# Antibody Fv variants against an aphid proteasome assembly chaperone 3

The surface that this Fv covered on proteasome assembly chaperone 3 from Aphididae was mostly helical, with loops at its edges. It mixed lysines, serines and a few acidic residues with hydrophobic side chains.

Target sequence: MEIPEKNLEVATIEYVQPKTKKFSFMSEVLGVTIYNQILCFDNCFFIVIGQDNTFSCLSVAMTQRNSTDTISSAIFSTDPDSRSESIANTLTKSLKTSIPIYVSFNANIENIGLKDVISCLINFFKSHPEIFVK

Starting design: VH: QVELVQSGAEVKKPGESLKISCKGSGYTFTYAIFGWVRQAPGKGLEWMGIIFLDNSDTRYSPSFQGQVTISADKSISTAYLQWSSLKASDTAMYYCARREFYFFSDAFAYWGQGTLVTVSS VL: DIALTQPASVSGSPGQSITISCTGTSSDDDGLDWASWYQQHPGKAPKLMIYEVSNRPSGVSNRFSGSKSGNTASLTISGLQAEDEADYYCSSDGDSLGSVVFGGGTKLTVL

The predicted pose of the binder on its target:
Amino acid sequence: MEIPEKNLEVATIEYVQPKTKKFSFMSEVLGVTIYNQILCFDNCFFIVIGQDNTFSCLSVAMTQRNSTDTISSAIFSTDPDSRSESIANTLTKSLKTSIPIYVSFNANIENIGLKDVISCLINFFKSHPEIFVK
Amino acid sequence: QVELVQSGAEVKKPGESLKISCKGSGYTFTYAIFGWVRQAPGKGLEWMGIIFLDNSDTRYSPSFQGQVTISADKSISTAYLQWSSLKASDTAMYYCARREFYFFSDAFAYWGQGTLVTVSS
Amino acid sequence: DIALTQPASVSGSPGQSITISCTGTSSDDDGLDWASWYQQHPGKAPKLMIYEVSNRPSGVSNRFSGSKSGNTASLTISGLQAEDEADYYCSSDGDSLGSVVFGGGTKLTVL
């Protein structure tokens, strides 16, 4: 008893351009060159900050649903360091975005320099309003 | 030290054009964001708009969109506010203002001395 | 944009403490996380007294302090002096990136 051969439909593959935008810029903080990489996905920003593409930690912040309060979480970290989370929280509040911001902070700079790192990012986002469009 | 110096007072008639200026001096203008603020006689402060000196991107209050033009000349650290056709209701003090680089907010740390514009027949 | 409501006037005597309120009218009060306060004497440009709720710029007296509770920001002036007589404006970031909103202003009279 042979099983009848089904009509096989080949799935149509549509090739589309990547929707992910990437931005990169350098800043100077306390005499240290800091590299900033921003990946803009449909539903989040992913920001890697450091001196050499090291990826040792990750935190996320977002606006709580039906609230103006920001919530955040450390996803992983090799050190007891909340700098990624602090950056994510501050960016979320300053930029008033409704989508999650993921931050990985990997620079070896003193905490006093953290405000300058954040300020560079805020000024970059505010100078590039196209980041927030699709 | 950061300083904002505005062009002098203007007396104009309705229908005339006008361009006033705000020149910044001091350290670092790489991330300068210049704002324009209006204050009608005896009234409060009204935000008109801003310009990002780095890329000349402009943002306007809905109340002033299409009513004025904000522009800048990065080479001389100067922002401009311009009317193509003044109205008597444009009589006001106009301030330029600038945020501090290390602020997380858009608060204005530095203010020009103001330019009084009088528009009367 | 959020609307900011201030009392039209407040008054106090030298040496007293006074508080000026600034209330947001939106159900979204995140703009007040960045509340700022400006002092303006007659015929002069505004001067930033408080930014980001409670921070004082260099050169501003510690008699000026800022706070926030819910959708209301407050400027407190302690040890009131005659030169504190001025108009005071609260401000916040607007809904659009880079935009700013001012309150209607409060006239402080020192009796």
């Amino acid at each position: 008893m042979e099983i009848p051969e089904k009509n096989l439909e080949v799935a149509t593959i549509e090739y589309v351009q990547p929707k992910t935008k990437k931005f990169s810029f350098m800043s100077e903080v306390l005499g240290v060159t800091i590299y900033n990489q921003i990946l803009c996905f449909d539903n989040c920003f992913f920001i890697v900050i450091g001196q050499d593409n090291t990826f040792s930690c990750l935190s996320v912040a977002m606006t709580q649903r039906n609230s103006t309060d920001t919530i955040s979480s450390a996803i992983f970290s090799t050190d007891p360091d909340s700098r990624s989370e602090s950056i994510a929280n501050t960016l979320t509040k300053s930029l008033k975005t409704s989508i999650p911001i993921y931050v990985s902070f990997n620079a070896n700079i003193e905490n006093i320099g953290l405000k300058d790192v954040i300020s560079c990012l805020i000024n970059f986002f505010k100078s590039h309003p196209e980041i927030f469009v699709k | 030290q950061v300083e904002l110096v505005q062009s002098g007072a203007e007396v104009k008639k309705p229908g005339e054009s006008l361009k006033i200026s705000c020149k910044g001096s001091g350290y670092t203008f790489t991330y300068a964001i210049f704002g324009w603020v209006r204050q009608a006689p005896g009234k409060g402060l009204e935000w008109m708009g801003i310009i990002f000196l780095d890329n000349s991107d402009t943002r306007y209050s809905p109340s002033f969109q299409g009513q004025v033009t904000i522009s800048a000349d990065k080479s001389i650290s100067t922002a401009y506010l311009q009317w193509s056709s003044l109205k008597a209701s444009d009589t006001a003090m106009y301030y330029c203002a600038r945020r501090e680089f290390y602020f997380f907010s858009d608060a204005f740390a530095y203010w020009g001395q103001g330019t009084l514009v009088t528009v009367s027949s | 944009d959020i609307a900011l409501t201030q009392p039209a006037s407040v008054s106090g005597s030298p040496g007293q403490s006074i508080t000026i309120s600034c209330t947001g009218t939106s159900s979204d009060d995140d703009g007040l996380d960045w509340a700022s306060w400006y002092q303006q004497h007659p015929g002069k440009a505004p001067k930033l007294m408080i930014y980001e709720v409670s921070n004082r710029p260099s050169g501003v007296s510690n008699r000026f302090s800022g706070s926030k509770s819910g959708n209301t920001a407050s400027l407190t002036i302690s040890g009131l002096q005659a030169e504190d007589e001025a108009d005071y404006y609260c401000s916040s970031d607007g809904d659009s990136l880079g935009s700013v909103v001012f309150g209607g202003g409060t006239k402080l009279t020192v009796l």

All structures and outcomes here were computed, not measured, with each change judged by how a structure prediction model rated the interface. Numbering is sequential along each chain. Each round started from the best design so far, called the reference.

## Round 1: heavy-chain N55F and light-chain D93W

This pair was predicted to bind worse than the start. It replaced polar side chains in CDR-H2 and CDR-L3 with large aromatics. Neither design could be placed reliably on the target, so contacts offered no explanation.

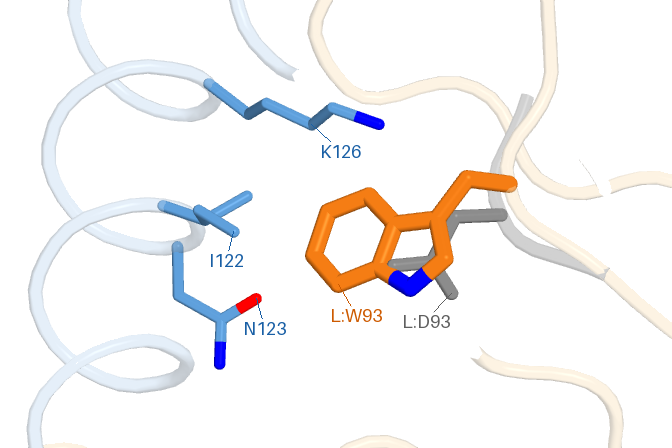
Light-chain D93W, with the old binder laid onto the new pose, showing the old side chain in gray, the new in orange, and target Ile122, Asn123 and Lys126 in blue. Each close-up shows one of several predicted models, with close polar atoms joined by dashes; the text counts only contacts that most of the models share.

## Round 2: heavy-chain Y31I and R59K

These changes were predicted to be deleterious. One removed an aromatic ring from CDR-H1, while the other kept a positive charge in CDR-H2. The binding geometry remained uncertain, leaving the cause open.

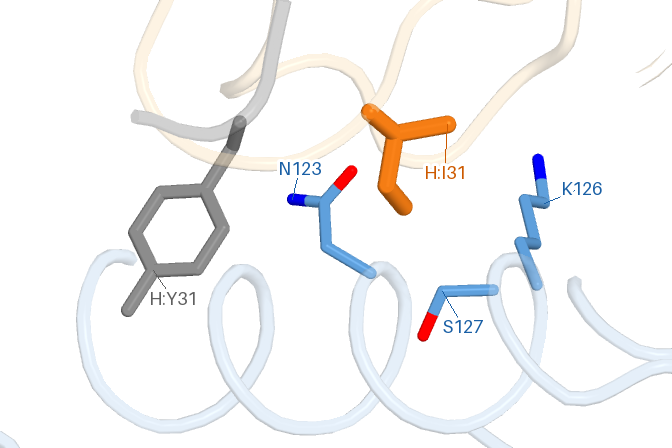
Heavy-chain Y31I near target Asn123, Lys126 and Ser127.

## Round 3: light-chain D93T

With threonine here, the Fv was predicted to bind worse. Trading the CDR-L3 carboxylate for a small neutral side chain gave no dependable pose to interpret, and the start remained the reference.

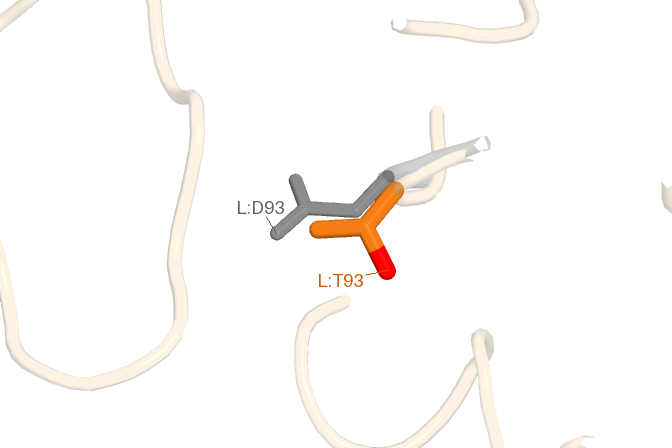
Light-chain D93T, with the old binder laid onto the new pose and no target residue close enough to draw.

## Round 4: heavy-chain F104Y

This variant was predicted to bind far better and became the reference. The Fv now took a defined position, with Tyr104 in CDR-H3 resting against target Thr90, Lys115, Ile118 and Ile122. Its backbone hydrogen-bonded to target Ser94 and Lys126.

Only a hydroxyl had been added. Tyrosine probably suited this mixed site because its ring could cover the isoleucines while its tip tolerated polar neighbours.

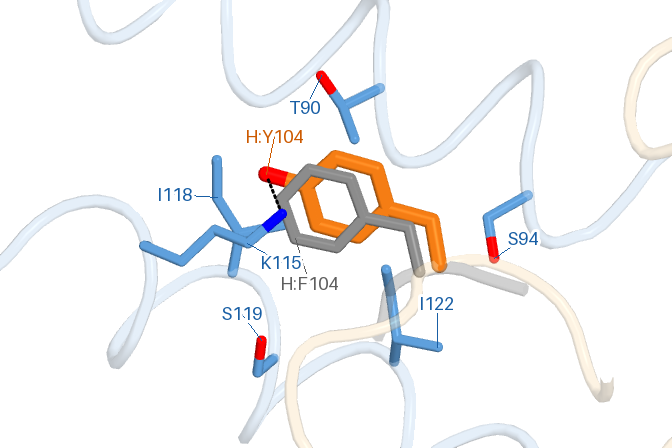
Heavy-chain F104Y among target Thr90, Ser94, Lys115, Ile118, Ser119 and Ile122.

## Round 5: heavy-chain E100D and light-chain D33T

The combination was predicted to be beneficial, and both changes were carried forward. Light-chain Thr33 leaned on target Thr68, where aspartate had made no consistent contact. Heavy-chain position 100 had no stable target partner before or after, so shortening it may have acted through the shape of CDR-H3. The two contributions could not be separated.

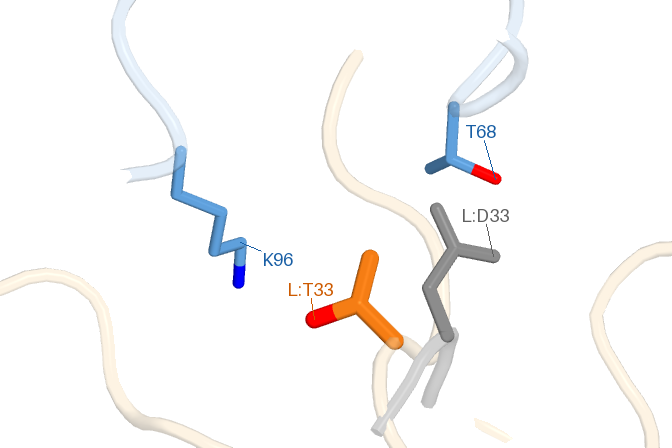
Light-chain D33T beside target Thr68 and Lys96.

## Round 6: heavy-chain Y104V and light-chain W34T

Predicted binding was far worse. In the reference, heavy-chain Tyr104 had covered target Thr90, Ile118 and Ile122, while light-chain Trp34 lay against target Lys93 and Ser94 and hydrogen-bonded to the Lys93 backbone. With both rings replaced by short branched side chains, the pose became unreliable, probably because too much packing surface was gone.

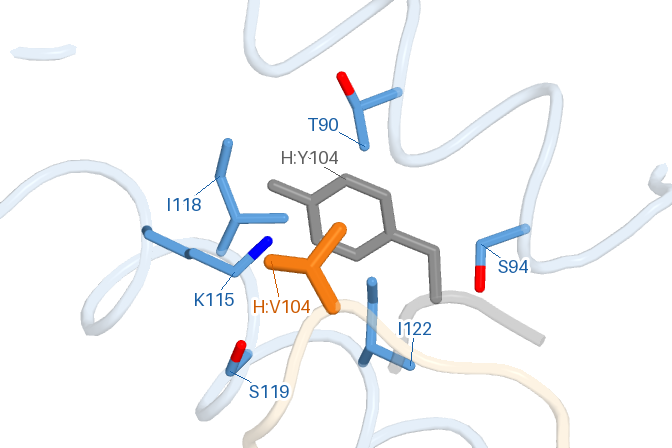
Heavy-chain Y104V, laid onto the earlier design's pose, with target Thr90, Ser94, Lys115, Ile118 and Ile122.

## Round 7: heavy-chain Y104E and light-chain L97Y

Together these were predicted to be strongly deleterious, and the Fv could no longer be placed with confidence. Heavy-chain Glu104 introduced a charge where tyrosine had covered two target isoleucines. Light-chain Tyr97 added bulk where leucine had fitted against target Lys126 and Phe132. Either could have disrupted the fit.

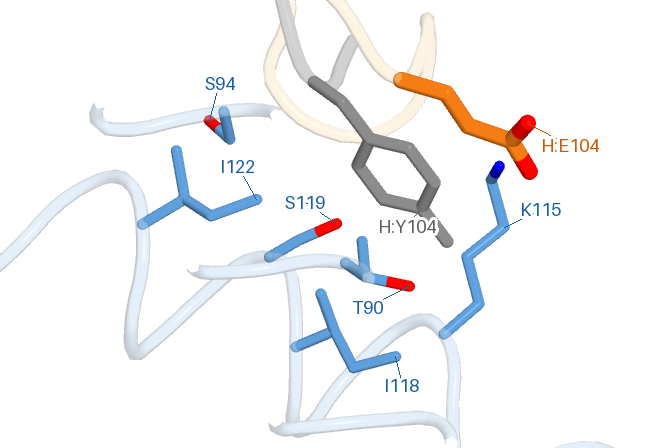
Heavy-chain Y104E, laid onto the earlier design's pose, with target Thr90, Ser94, Lys115, Ile118 and Ile122.

## Round 8: heavy-chain I33V and light-chain T33D

This design was predicted to bind better and took over as the reference. Heavy-chain Ile33 had only grazed target Asn123, whereas the smaller valine sat against target Ser127. Light-chain position 33 returned to aspartate, exchanging its packing on target Thr68 for marginal contact with Thr68 and Lys93.

The threonine contact was thus dispensable in this setting. A closer CDR-H1 fit may explain the gain, although valine was never tested alone.

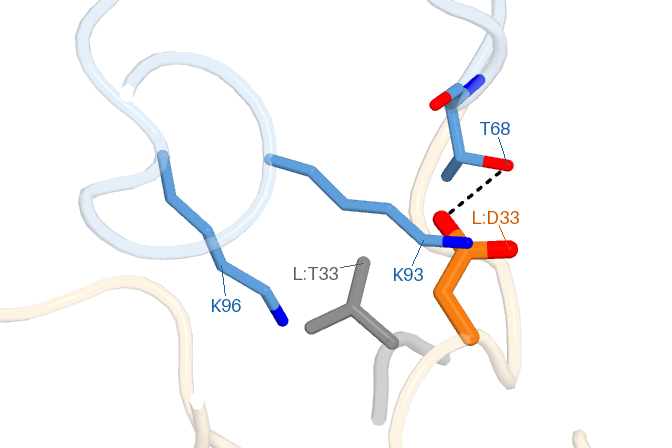
Light-chain T33D near target Thr68, Lys93 and Lys96.

## Round 9: heavy-chain Y31L and light-chain D29Q

The pair was predicted to be neutral and was not kept. Heavy-chain Tyr31 had contacted target Ser127 and His128, but leucine found no lasting partner. Light-chain position 29 stayed peripheral, brushing target Asp69 instead of Asn66, Ser67 and Thr68.

Elsewhere, light-chain Asp28 met target Thr68, light-chain Asp30 approached the like-charged target Asp69, and heavy-chain Tyr104 lost a hydrogen bond it had made to target Lys115 in the reference. These differences were apparently minor or offset one another.

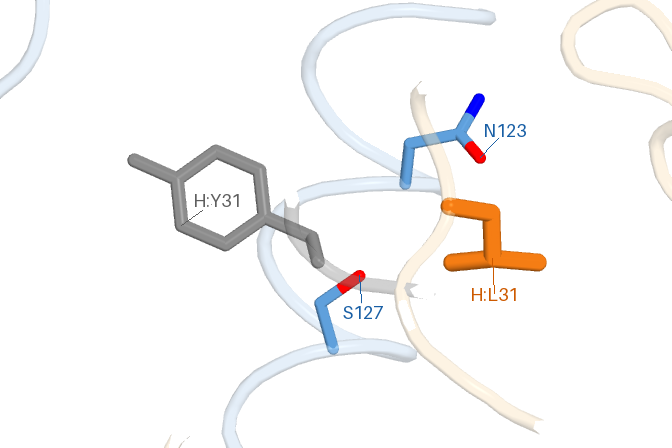
Heavy-chain Y31L near target Asn123 and Ser127, with the old binder laid onto the new pose.

## Round 10: light-chain D33F

Phenylalanine was predicted to be deleterious. Aspartate had skimmed target Thr68 and Lys93, and the ring only just reached Thr68. Such faint contacts explained little, though the change may have left a hydrophobic group exposed.

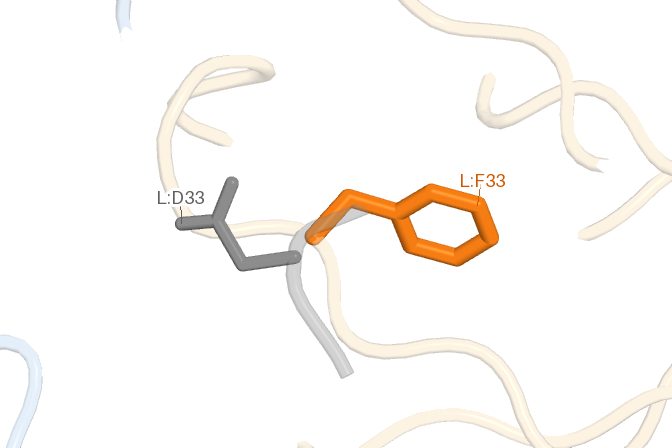
Light-chain D33F, with the old binder laid onto the new pose and no target residue close enough to draw.

## Round 11: heavy-chain Y102D and light-chain W34F

This variant was predicted to bind much worse. Heavy-chain Tyr102 had lain along target Lys115, Asp116 and Ser119, hydrogen-bonding to Asp116. Aspartate kept the backbone hydrogen bond to Lys115 but lost the packing and put a negative charge beside Asp116.

Light-chain Phe34 contacted target Lys93 and Ser94 but, lacking the indole NH, lost the bond to the Lys93 backbone. The bond from heavy-chain Tyr104 to target Lys115 also disappeared. Charge repulsion was one plausible cause among several.

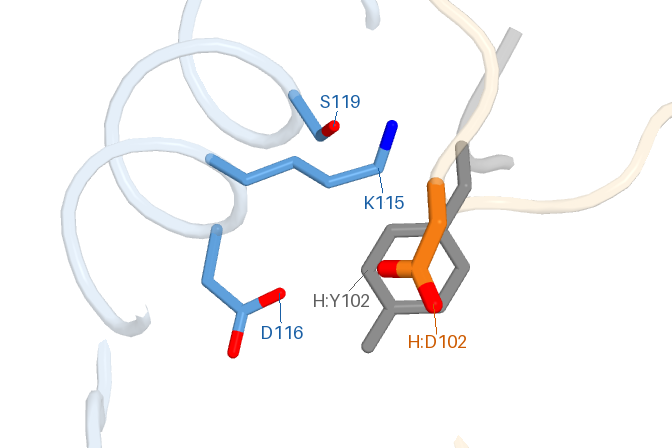
Heavy-chain Y102D beside target Lys115, Asp116 and Ser119.

## Round 12: heavy-chain S105Y

On its own, this change was predicted to be highly deleterious. Serine had made only a glancing contact with target Lys126, yet tyrosine left the Fv without a reliable pose. Most likely there was no room for a large ring, or it distorted CDR-H3 next to heavy-chain Tyr104.

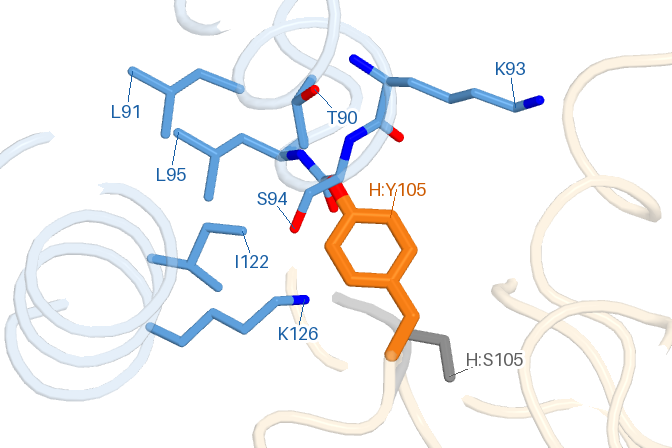
Heavy-chain S105Y, laid onto the earlier design's pose, with target Thr90, Leu91, Lys93, Ser94, Leu95, Ile122 and Lys126.

## Round 13: heavy-chain R99L and F101M

The Fv was predicted to bind worse, and its pose shifted. Heavy-chain Arg99 had hydrogen-bonded to target Asn123 and rested on Lys126, which leucine scarcely reached. Heavy-chain Phe101 had covered target Ser119, Cys120 and Asn123, whereas methionine lay on Lys126 and Ser127 and bonded backbone to backbone with Asn123.

Heavy-chain Asp100 and Tyr102 found new contacts, but Tyr102 lost its backbone bond to target Lys115, and heavy-chain Phe52 left target Lys126 and Ser127. The new arrangement apparently did not make up for the old.

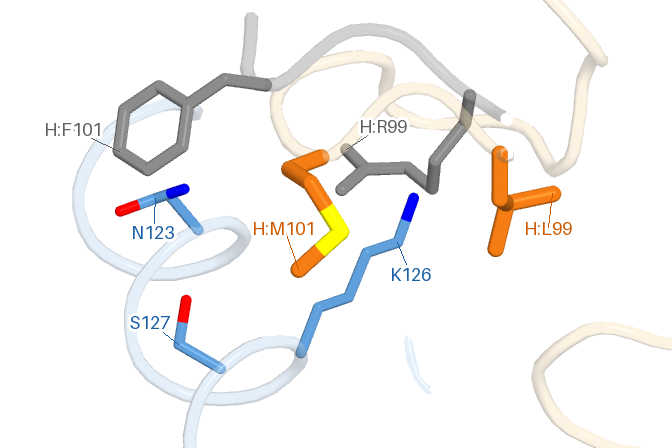
Heavy-chain F101M and R99L near target Asn123, Lys126 and Ser127, with the old binder laid onto the new pose.

## Round 14: heavy-chain F52N and light-chain G94Q

Worse binding was predicted for this pair. Heavy-chain Phe52 had spanned target Lys126, Ser127 and Pro129, while asparagine reached only Ser127, hydrogen-bonding to its backbone. Light-chain Gln94 lost glycine's slight contact with target Lys96, and light-chain Leu97 came off target Lys126. One new hydrogen bond seemed a poor exchange for that packing, although losing glycine's flexibility may also have mattered.

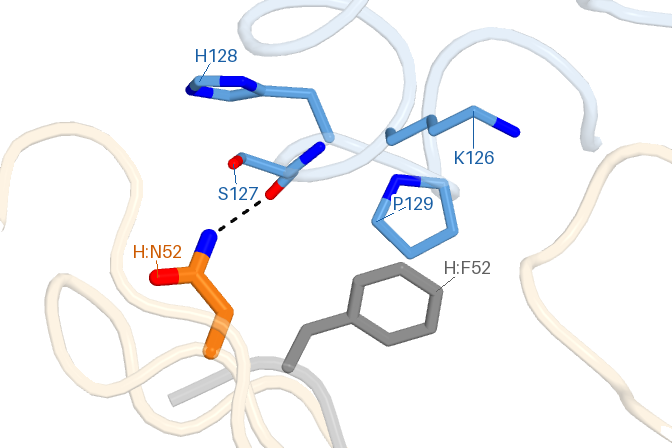
Heavy-chain F52N with target Lys126, Ser127, His128 and Pro129.

## Round 15: heavy-chain R59Y and Y104V

These changes were predicted to be severely deleterious, and no trustworthy pose remained. Heavy-chain Arg59 had merely brushed target Pro129, whereas Tyr104 had engaged target Thr90, Ser94, Lys115, Ile118 and Ile122. Losing the tyrosine was the likelier cause, given rounds 6 and 7, though each of these variants carried a second change.

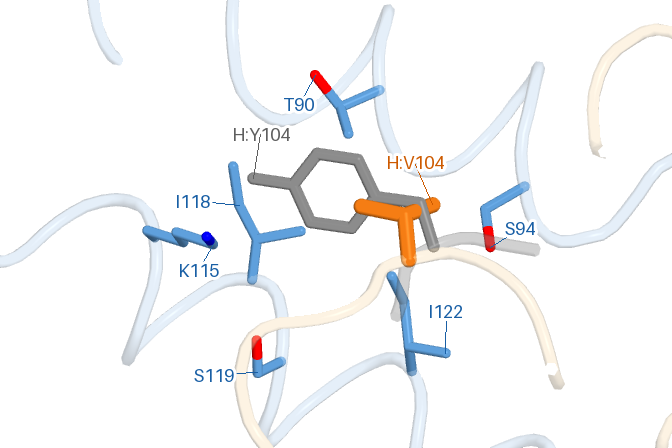
Heavy-chain Y104V among target Thr90, Ser94, Lys115, Ile118, Ser119 and Ile122.

## Round 16: heavy-chain D57F and R99Y

This combination was predicted to bind worse. Heavy-chain Phe57 kept aspartate's contact with target Pro129 and added Val133, while heavy-chain Tyr99 preserved arginine's contacts with target Asn123 and Lys126. Heavy-chain Asp106 gained a salt bridge to target Lys96, and light-chain Asp28 hydrogen-bonded to target Thr68.

However, heavy-chain Phe52 came off target Ser127, and hydrogen bonds were lost from heavy-chain Tyr104 to target Lys115 and from light-chain Asp93 to target Lys96. With gains alongside losses, the contacts did not clearly explain the result.

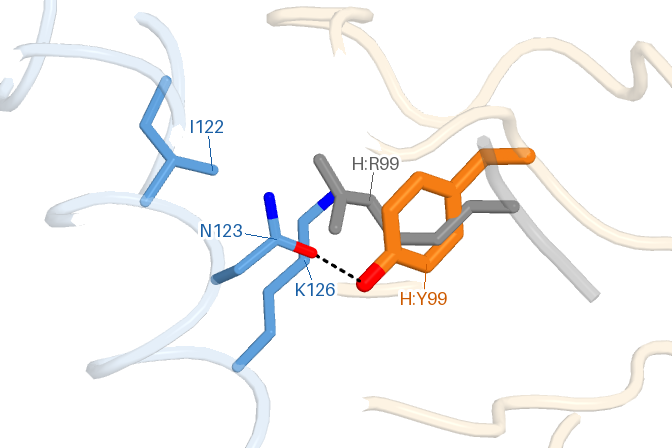
Heavy-chain R99Y beside target Ile122, Asn123 and Lys126.

## The best design

The round 8 design was the best overall, with a confidently modelled interface, and was predicted to bind far better than the start. It carried heavy-chain I33V, E100D and F104Y, with the light chain back at its starting sequence.

Final design: VH: QVELVQSGAEVKKPGESLKISCKGSGYTFTYAVFGWVRQAPGKGLEWMGIIFLDNSDTRYSPSFQGQVTISADKSISTAYLQWSSLKASDTAMYYCARRDFYFYSDAFAYWGQGTLVTVSS VL: DIALTQPASVSGSPGQSITISCTGTSSDDDGLDWASWYQQHPGKAPKLMIYEVSNRPSGVSNRFSGSKSGNTASLTISGLQAEDEADYYCSSDGDSLGSVVFGGGTKLTVL

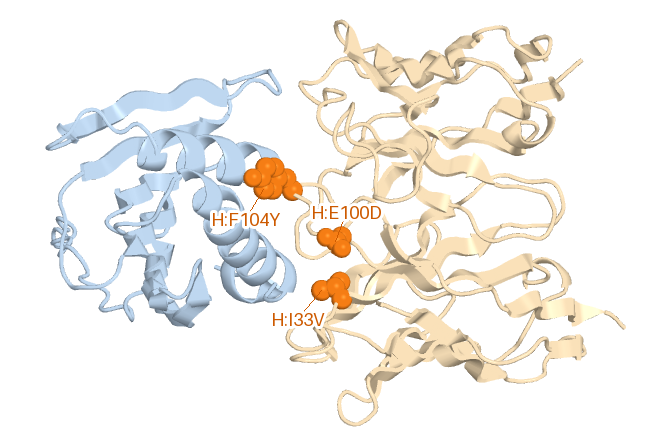
The whole final complex, with the target in pale blue, the binder in pale orange and the side chains that differ from the start as orange spheres.

## What this target wants from a binder

The predictions favored an aromatic CDR-H3 laid along the target's helices. The clearest preference was for heavy-chain Tyr104 against target Thr90, Lys115, Ile118 and Ile122, where even phenylalanine fared far worse. On the less direct evidence of paired changes, they also favored heavy-chain Tyr102 as a hydrogen-bonding ring beside target Asp116, and heavy-chain Phe101 and Arg99 around target Asn123. Heavy-chain Asp106, never varied, supplied a salt bridge to target Lys126.

Around that core, the favored design used hydrophobic heavy-chain Phe52 and light-chain Leu97 over target Lys126 and Pro129, a compact heavy-chain Val33 at target Ser127, and the light-chain Trp34 indole at target Lys93.

The predictions disfavored bulk at heavy-chain position 105, phenylalanine at light-chain position 33 and replacement of light-chain Asp93. They also went against variants with an acid facing target Asp116, or with a small or charged residue at heavy-chain position 104.